Designing a nanobody against a Cetobacterium sulfurtransferase

The target is a rhodanese-related sulfurtransferase from Cetobacterium, or possibly one domain of it.

Target sequence: MIIEIGKEKALELLNNHQIMVIDARSAEEVEESETLTEDTINLTTEDKNHFDMMVNMLPKDVEYLIYSNNGISSLRLARTLEELGFERIYNLTDGIENFNVEMGS

Starting nanobody: QVQLQESGGGLVQAGGSLRLSCAASGSDFSIKRFGWYRQAPGKLRELVAAIRSDDSTSYADSVKGRFTISRDNAKNTVYLQMNSLKAEDTAVYYCNAFVSPPRRTSPYWGQGTQVTVSS

Backbone model:
Amino acid sequence: MIIEIGKEKALELLNNHQIMVIDARSAEEVEESETLTEDTINLTTEDKNHFDMMVNMLPKDVEYLIYSNNGISSLRLARTLEELGFERIYNLTDGIENFNVEMGS
Amino acid sequence: QVQLQESGGGLVQAGGSLRLSCAASGSDFSIKRFGWYRQAPGKLRELVAAIRSDDSTSYADSVKGRFTISRDNAKNTVYLQMNSLKAEDTAVYYCNAFVSPPRRTSPYWGQGTQVTVSS
């Protein structure tokens, strides 16, 4: 199941520490940018060997929060993971770009 | 590569206590975070407690005040002290570690240990 969410729901999920976080951006983008959390896992289909290894290591019965720059690449990844049996995925609809620049504080 | 081995699960009466252990072994690793997750039948796996390298901790609301996470860095071992156990604590408990080399943080998981709380 894929659930599209906004910033407020994503912050709620992050604050209770119950959610595993996936950054769907390229490895280079993640190295050059901040991630949502220290424990954020980088995962993209662009690196096939790493992707296959990580999918085998990741539990499919855990809730995931997935994001990219603007929510498009992360939704595509979420659909791929759902096909592979991942049970519950939250996609940050507007991505990290709007997460960091929106007025919330 | 990192391997995680849980121990300490079993059958315990409601109101009782149990202590889980998880030893990390392998080469060339640095652990950023240990965590304990649990999964009851038909449910998603949920985070129970986590401890980071700076000893900061977090707990699920359902276990606050009853469970305590701790670690022994010399042994690369994390513990979960579970007190005042309830039937709803019955689950498979999984050890988790986030490891940060060489380039990307990678999660590792144990195979799980069963905890059964009887009335």

Numbering runs sequentially along each chain, without an antibody scheme. The target's site combines a greasy patch (Met20, Ile41, Met54, Met57) with scattered acids (Glu31, Glu38, Asp39, Asp47, Asp61). The nanobody meets it with its three CDR loops and part of its framework.

Nothing here is measured in a lab: structures and outcomes alike come from computer predictions. Each trial makes one or more swaps in the parent, the best design so far.

Problem: Suppose someone swaps in R103I, where the binder's Arg103 in CDR3 forms a salt bridge with target Glu31. Is that a predicted upgrade for binding?

Solution: No, more of a wash, and the parent stays. Isoleucine only grazes Glu31, and the binder's Arg52 loses its bridge to target Glu38. Neither charge pair seems essential here.

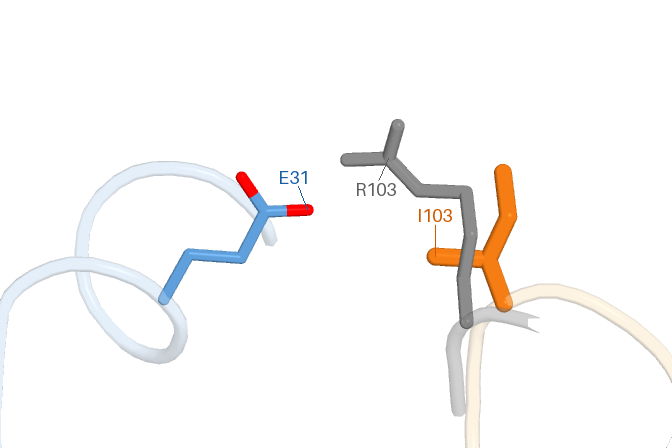
R103I beside target Glu31, with the old side chain gray, the new one orange and target residues blue. These views use one predicted model apiece and draw its polar contacts as dashes; the text follows the consensus of the predictions, so the two can differ.

Problem: In CDR3, Phe98 rests on target Met20, Asp39 and Ile41, Pro107 on Ile41 and Met54, and Tyr108 on Met57. Say whether F98L+P107G+Y108R hurts or helps predicted binding.

Solution: It hurts, and the variant has no dependable modelled placement. Removing three rings probably weakens the cover over the greasy patch, though no single swap can be blamed.

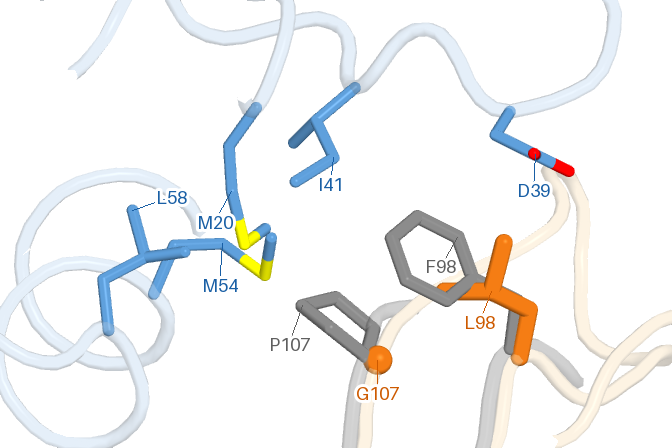
F98L and P107G laid onto the parent's pose near target Met20, Ile41 and Met54.

Problem: Ser56 in CDR2 has no steady partner, and Thr105 in CDR3 just brushes target Thr40. Should you worry that S56R+T105M might wreck binding?

Solution: No, predicted binding improves, and this becomes the parent. Arg56 forms a salt bridge with target Glu38, while Met105 lightly touches Glu38, Asp39, Ile41 and Met54. Elsewhere, the binder's Ser58 gains a hydrogen bond to target Gln18, and its Lys32 loses one to Glu38's backbone. The new charge pair is a plausible cause, but neither swap is tested alone.

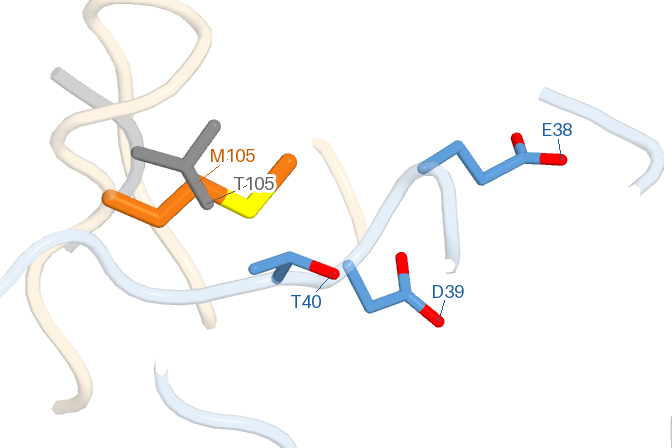
T105M near target Glu38, Asp39 and Thr40.

Problem: Lys32 in CDR1 now has no steady target contact. Would K32R be an upgrade for predicted binding?

Solution: No, it comes out about even and is not kept. Arginine preserves the charge and finds no lasting partner either.

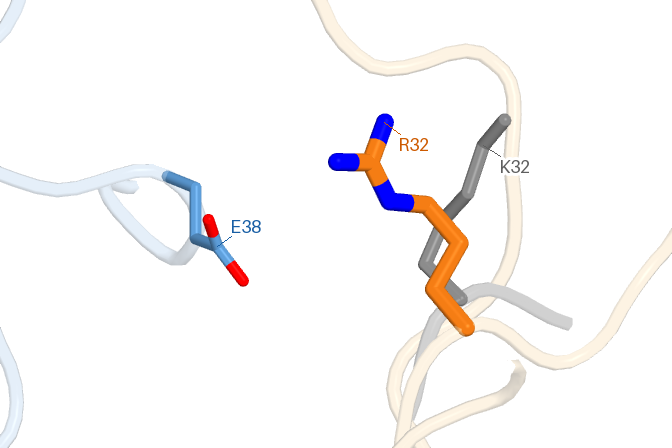
K32R near target Glu38.

Problem: The binder's Arg56 pairs with target Glu38, and Phe98 lies against Met20 and Ile41. Arg104 in CDR3 bridges to target Asp47, hydrogen-bonds to Asn42 and His50, and leans on His50. Does R56P+F98D+R104K help or hurt?

Solution: It hurts predicted binding badly, leaving no trustworthy pose. Proline cannot form a salt bridge, aspartate puts charge against greasy residues, and lysine offers fewer hydrogen bonds than arginine. Any of these may contribute.

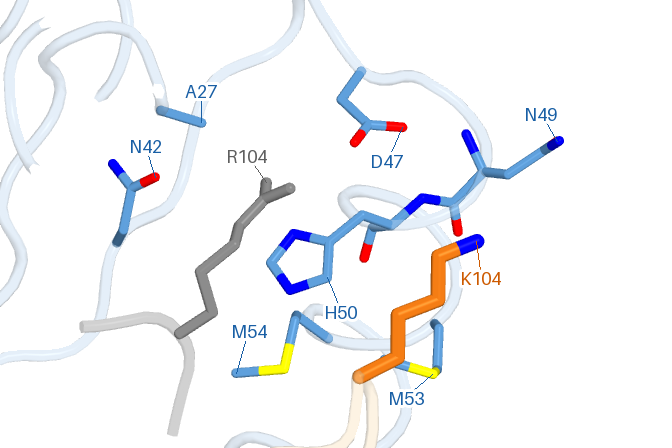
R104K laid onto the parent's pose near target Asn42, Asp47 and His50.

Problem: The binder's Tyr108 sits against target Met57. Is Y108I cause for worry?

Solution: Yes, binding is predicted to worsen. Isoleucine hardly reaches Met57, which suggests that being greasy is not enough and the methionine favors a broad ring.

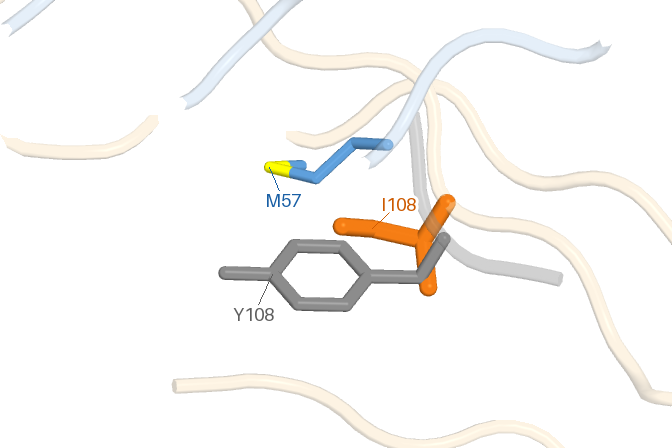
Y108I beside target Met57.

Problem: Suppose P107F replaces the binder proline nestled against target Ile41 and Met54. Is that an upgrade?

Solution: No, it is a large predicted downgrade, with no reliable placement. Phenylalanine may be too bulky, and it also gives up proline's restraint on the loop backbone.

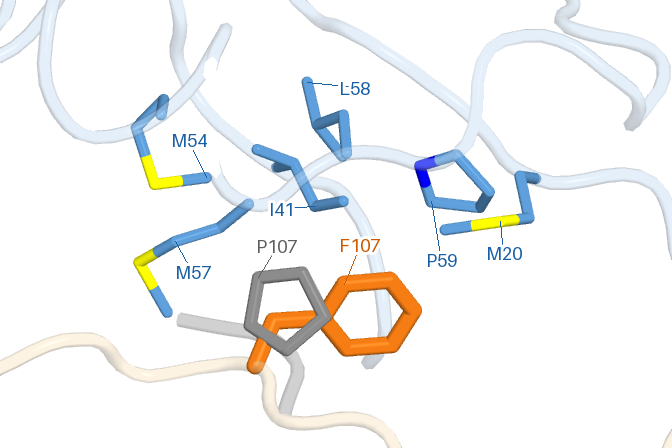
P107F laid onto the parent's pose near target Met20, Ile41 and Met54.

Problem: Ser106 in CDR3 only skims target Met54 and Met57. Say whether S106Y hurts or helps predicted binding.

Solution: It helps, and the variant becomes the parent. Tyrosine lies against target His50, Met53, Met54 and Met57, although the binder's Ser58 loses its hydrogen bond to Gln18. The ring likely covers helix surface that serine leaves bare, and flexible methionines mold well around aromatics.

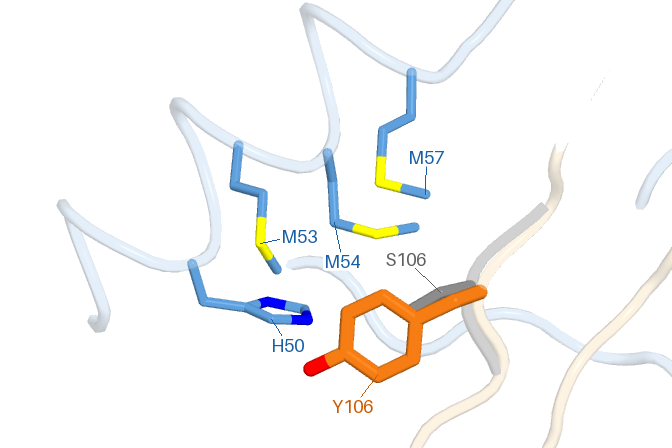
S106Y among target His50, Met53, Met54 and Met57.

Problem: Arg33 in CDR1 forms a salt bridge with target Asp39, Arg104 holds Asp47 and His50, and Tyr108 covers Met57. Should R33N+R104K+Y108I worry you?

Solution: Yes, predicted binding falls sharply, and no convincing pose emerges. Y108I is already costly alone in an earlier parent, and neutralizing position 33 or shortening 104 may add to the damage.

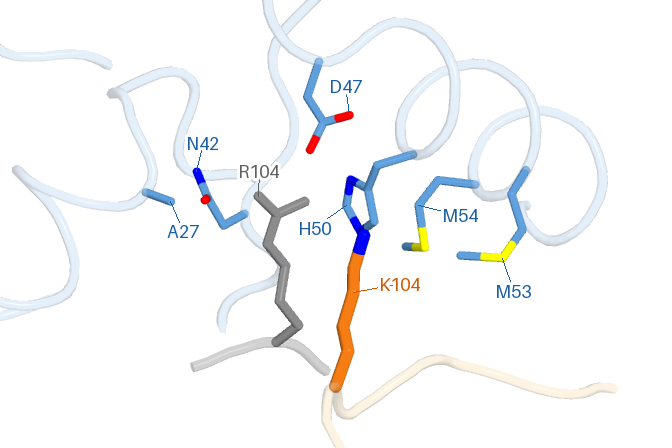
R104K laid onto the parent's pose near target Asp47 and His50.

Problem: The binder's Met105 now rests on target Asp39, while Arg33 and Arg104 pair with Asp39 and Asp47. Would R33S+R104S+M105F be an upgrade?

Solution: No, it is a steep predicted downgrade, and the placement is uncertain. The serines cannot form either salt bridge, and phenylalanine may fit less easily than methionine. Their shares cannot be separated.

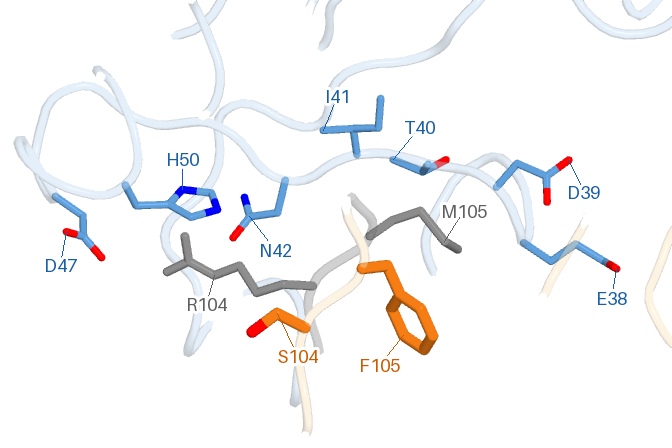
M105F and R104S laid onto the parent's pose near target Asp39, Asp47 and His50.

Problem: Asp28 in CDR1 makes no steady contact, while Arg104 engages target Asp47 and His50. Does D28T+R104L hurt or help predicted binding?

Solution: It hurts. Thr28 stays unengaged, and Leu104 settles against target Asn42 and His50 without the salt bridge or hydrogen bond. The binder's Pro107 also slips off Met54. These losses could matter, but D28T cannot be ruled out.

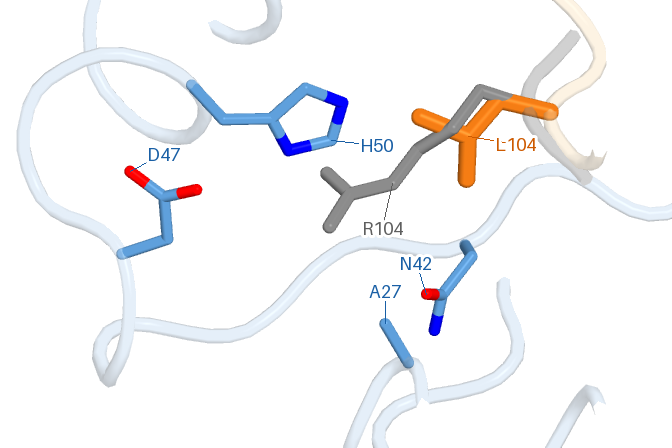
R104L near target Asn42, Asp47 and His50.

Problem: The binder's Pro107 still meets target Ile41 and Met54. Might P107E wreck binding?

Solution: Yes, binding is predicted to worsen greatly, with no credible pose. A charge suits this greasy spot poorly, but since phenylalanine also fares badly, losing proline's shape may be the shared cause.

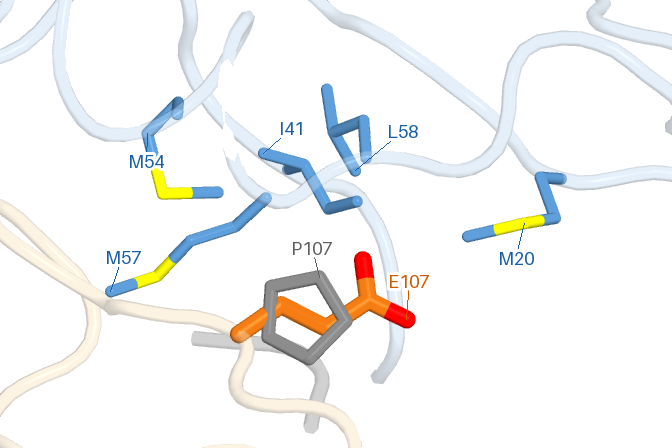
P107E laid onto the parent's pose near target Met20, Ile41 and Met54.

Problem: Suppose someone tries S58I in CDR2, where the serine just brushes target His17. Is that a predicted upgrade?

Solution: No, more of a wash, so the parent stands. Isoleucine leans on target Gln18, but greasy contact with a polar residue apparently adds little.

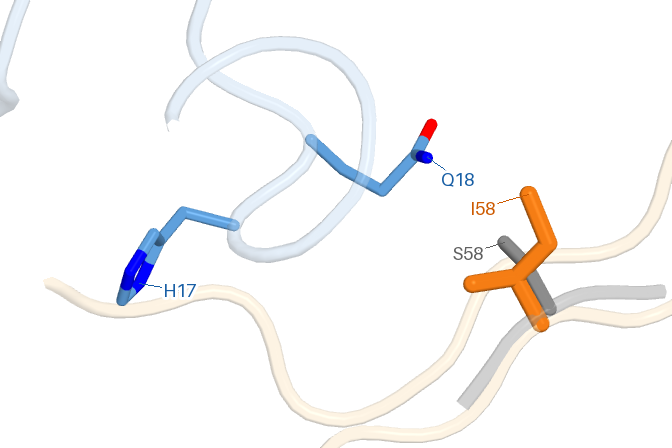
S58I near target His17 and Gln18.

Problem: Say whether S58I+R104L hurts or helps, given the binder's Ser58 near target His17 and its Arg104 bound to Asp47 and His50.

Solution: Neither, by prediction, and the parent stays. Ile58 meets target Gln18, Leu104 only grazes Asn42 and His50, and the binder's Pro107 again leaves Met54. Arg104's bridge is therefore not always needed. The contacts do not settle why this pair fares better than D28T+R104L.

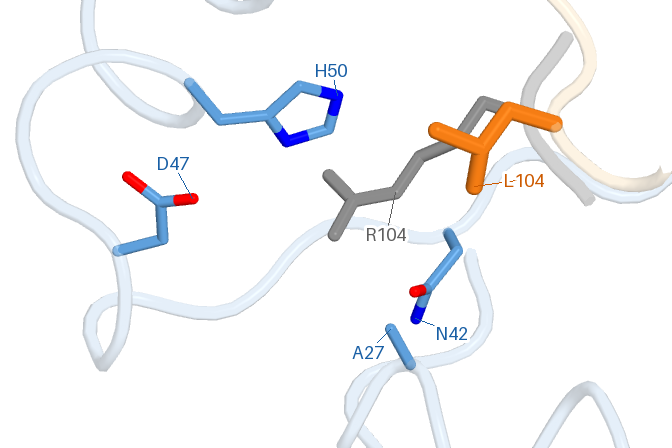
R104L near target Asn42, Asp47 and His50.

Problem: The binder's Lys32 now grazes target Glu38, Ser58 grazes His17, and Pro102 in CDR3 has no steady contact. Should you worry about K32R+S58I+P102G?

Solution: No, predicted binding improves, and all three swaps enter the parent. Ile58 rests on target Gln18, Arg32 still only grazes Glu38, and Gly102 has no steady partner. The contacts do not explain the gain. K32R and S58I each look neutral alone, so glycine may let the loop relax, but it is never tested separately.

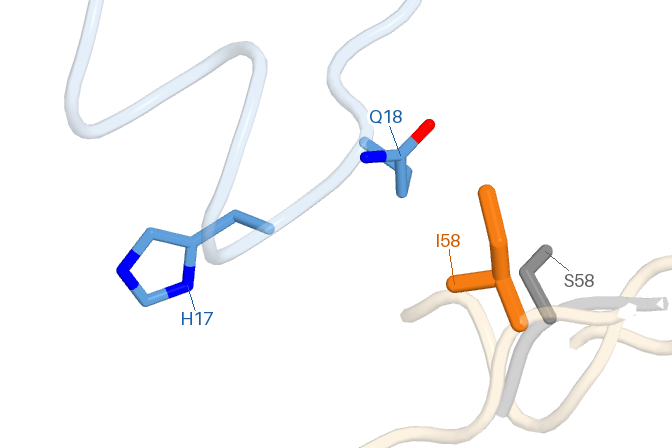
S58I beside target His17 and Gln18.

Problem: Arg52 in CDR2 bridges to target Glu38 and Asp39, Arg33 to Asp39, and Arg104 to Asp47. Would R33N+R52Y+R104H be an upgrade?

Solution: No, it is a large predicted downgrade. Asn33 and Tyr52 hydrogen-bond to target Asp39, with Tyr52 also lying against it and Glu38. His104 rests on target His50, and the binder's Leu47 gains contact with His17. All three positions lose their salt bridges, and neutral contacts seem a poor substitute on this acidic surface.

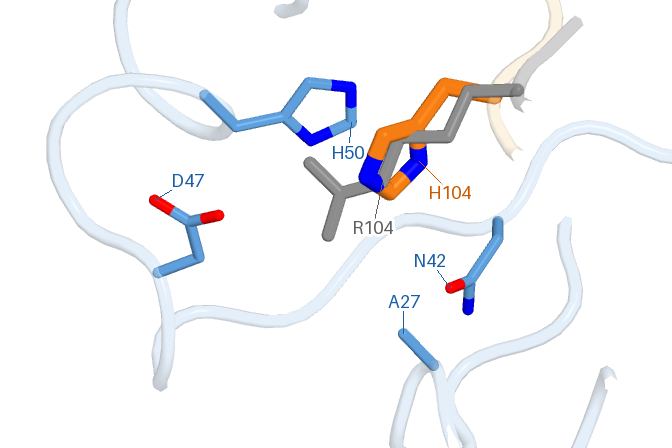
R104H near target Asp47 and His50.

Problem: Does P107I, replacing the binder proline against target Ile41 and Met54, hurt or help predicted binding?

Solution: It hurts severely. Isoleucine meets target Met20 instead, and the binder's Arg32 gains a hydrogen bond to Glu38's backbone. With aromatic, acidic and aliphatic replacements all faring badly, proline's compact ring and backbone restraint are probably what count.

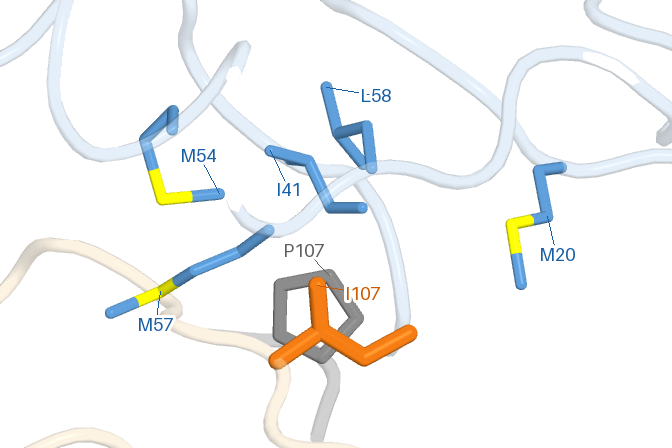
P107I near target Met20, Ile41 and Met54.

Problem: Ser100 in CDR3 has no steady target contact. Is S100E a threat to binding?

Solution: No, it seems to leave predicted binding alone, and it is not kept. Glutamate finds no partner either and probably sits too far from the target's acids to be repelled.

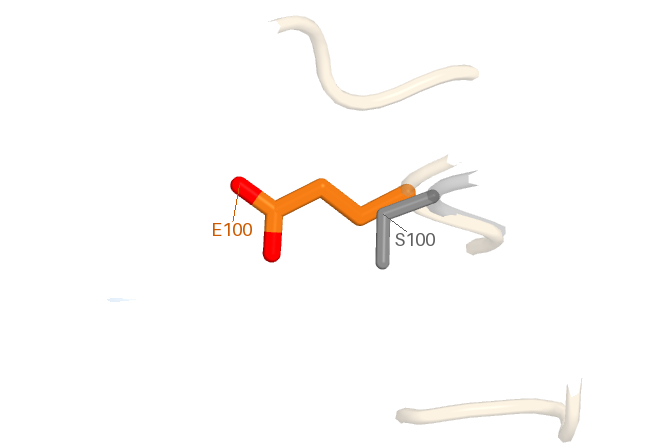
S100E, with no target residue close enough to draw.

The best design carries K32R+S56R+S58I+P102G+T105M+S106Y. Its modelled interface is confident, and it is predicted to bind far better than the start.

Final nanobody: QVQLQESGGGLVQAGGSLRLSCAASGSDFSIRRFGWYRQAPGKLRELVAAIRSDDRTIYADSVKGRFTISRDNAKNTVYLQMNSLKAEDTAVYYCNAFVSPGRRMYPYWGQGTQVTVSS

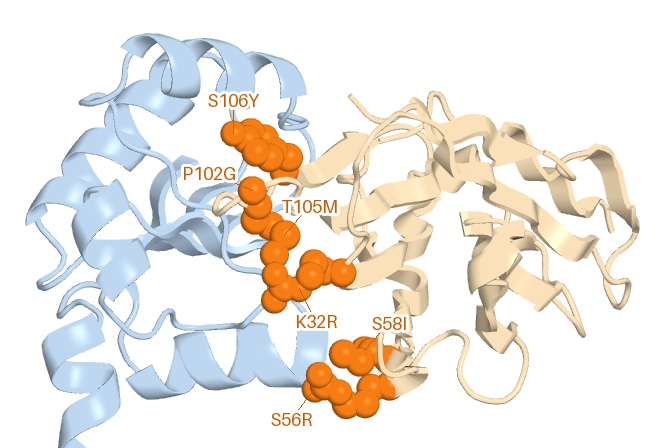
The final complex, with the target pale blue, the binder pale orange and changed side chains as orange spheres.

The predictions favor a binder that covers the target's greasy patch with rings. Single swaps support Tyr106 against the target helix from His50 to Met57, Pro107 against Ile41 and Met54, and Tyr108 against Met57. Phe98 covers target Met20 and Ile41, though it is only ever changed in combination.

They also favor positive charge facing target Glu38 and Asp39, supplied by the binder's Arg33, Arg52 and Arg56, although that evidence comes from grouped swaps. Binder positions 100 and 103 tolerate the swaps tried, and evidence for Arg104 is mixed. The framework contacts are never tested: Gln39, Leu44 and Arg45 gather around target Asp61, and Trp109 lies on Met20 and Pro59.

The changes to avoid, by these predictions, are replacing the binder's Pro107, trading Tyr108's ring for a smaller branched side chain, and removing several interface arginines at once.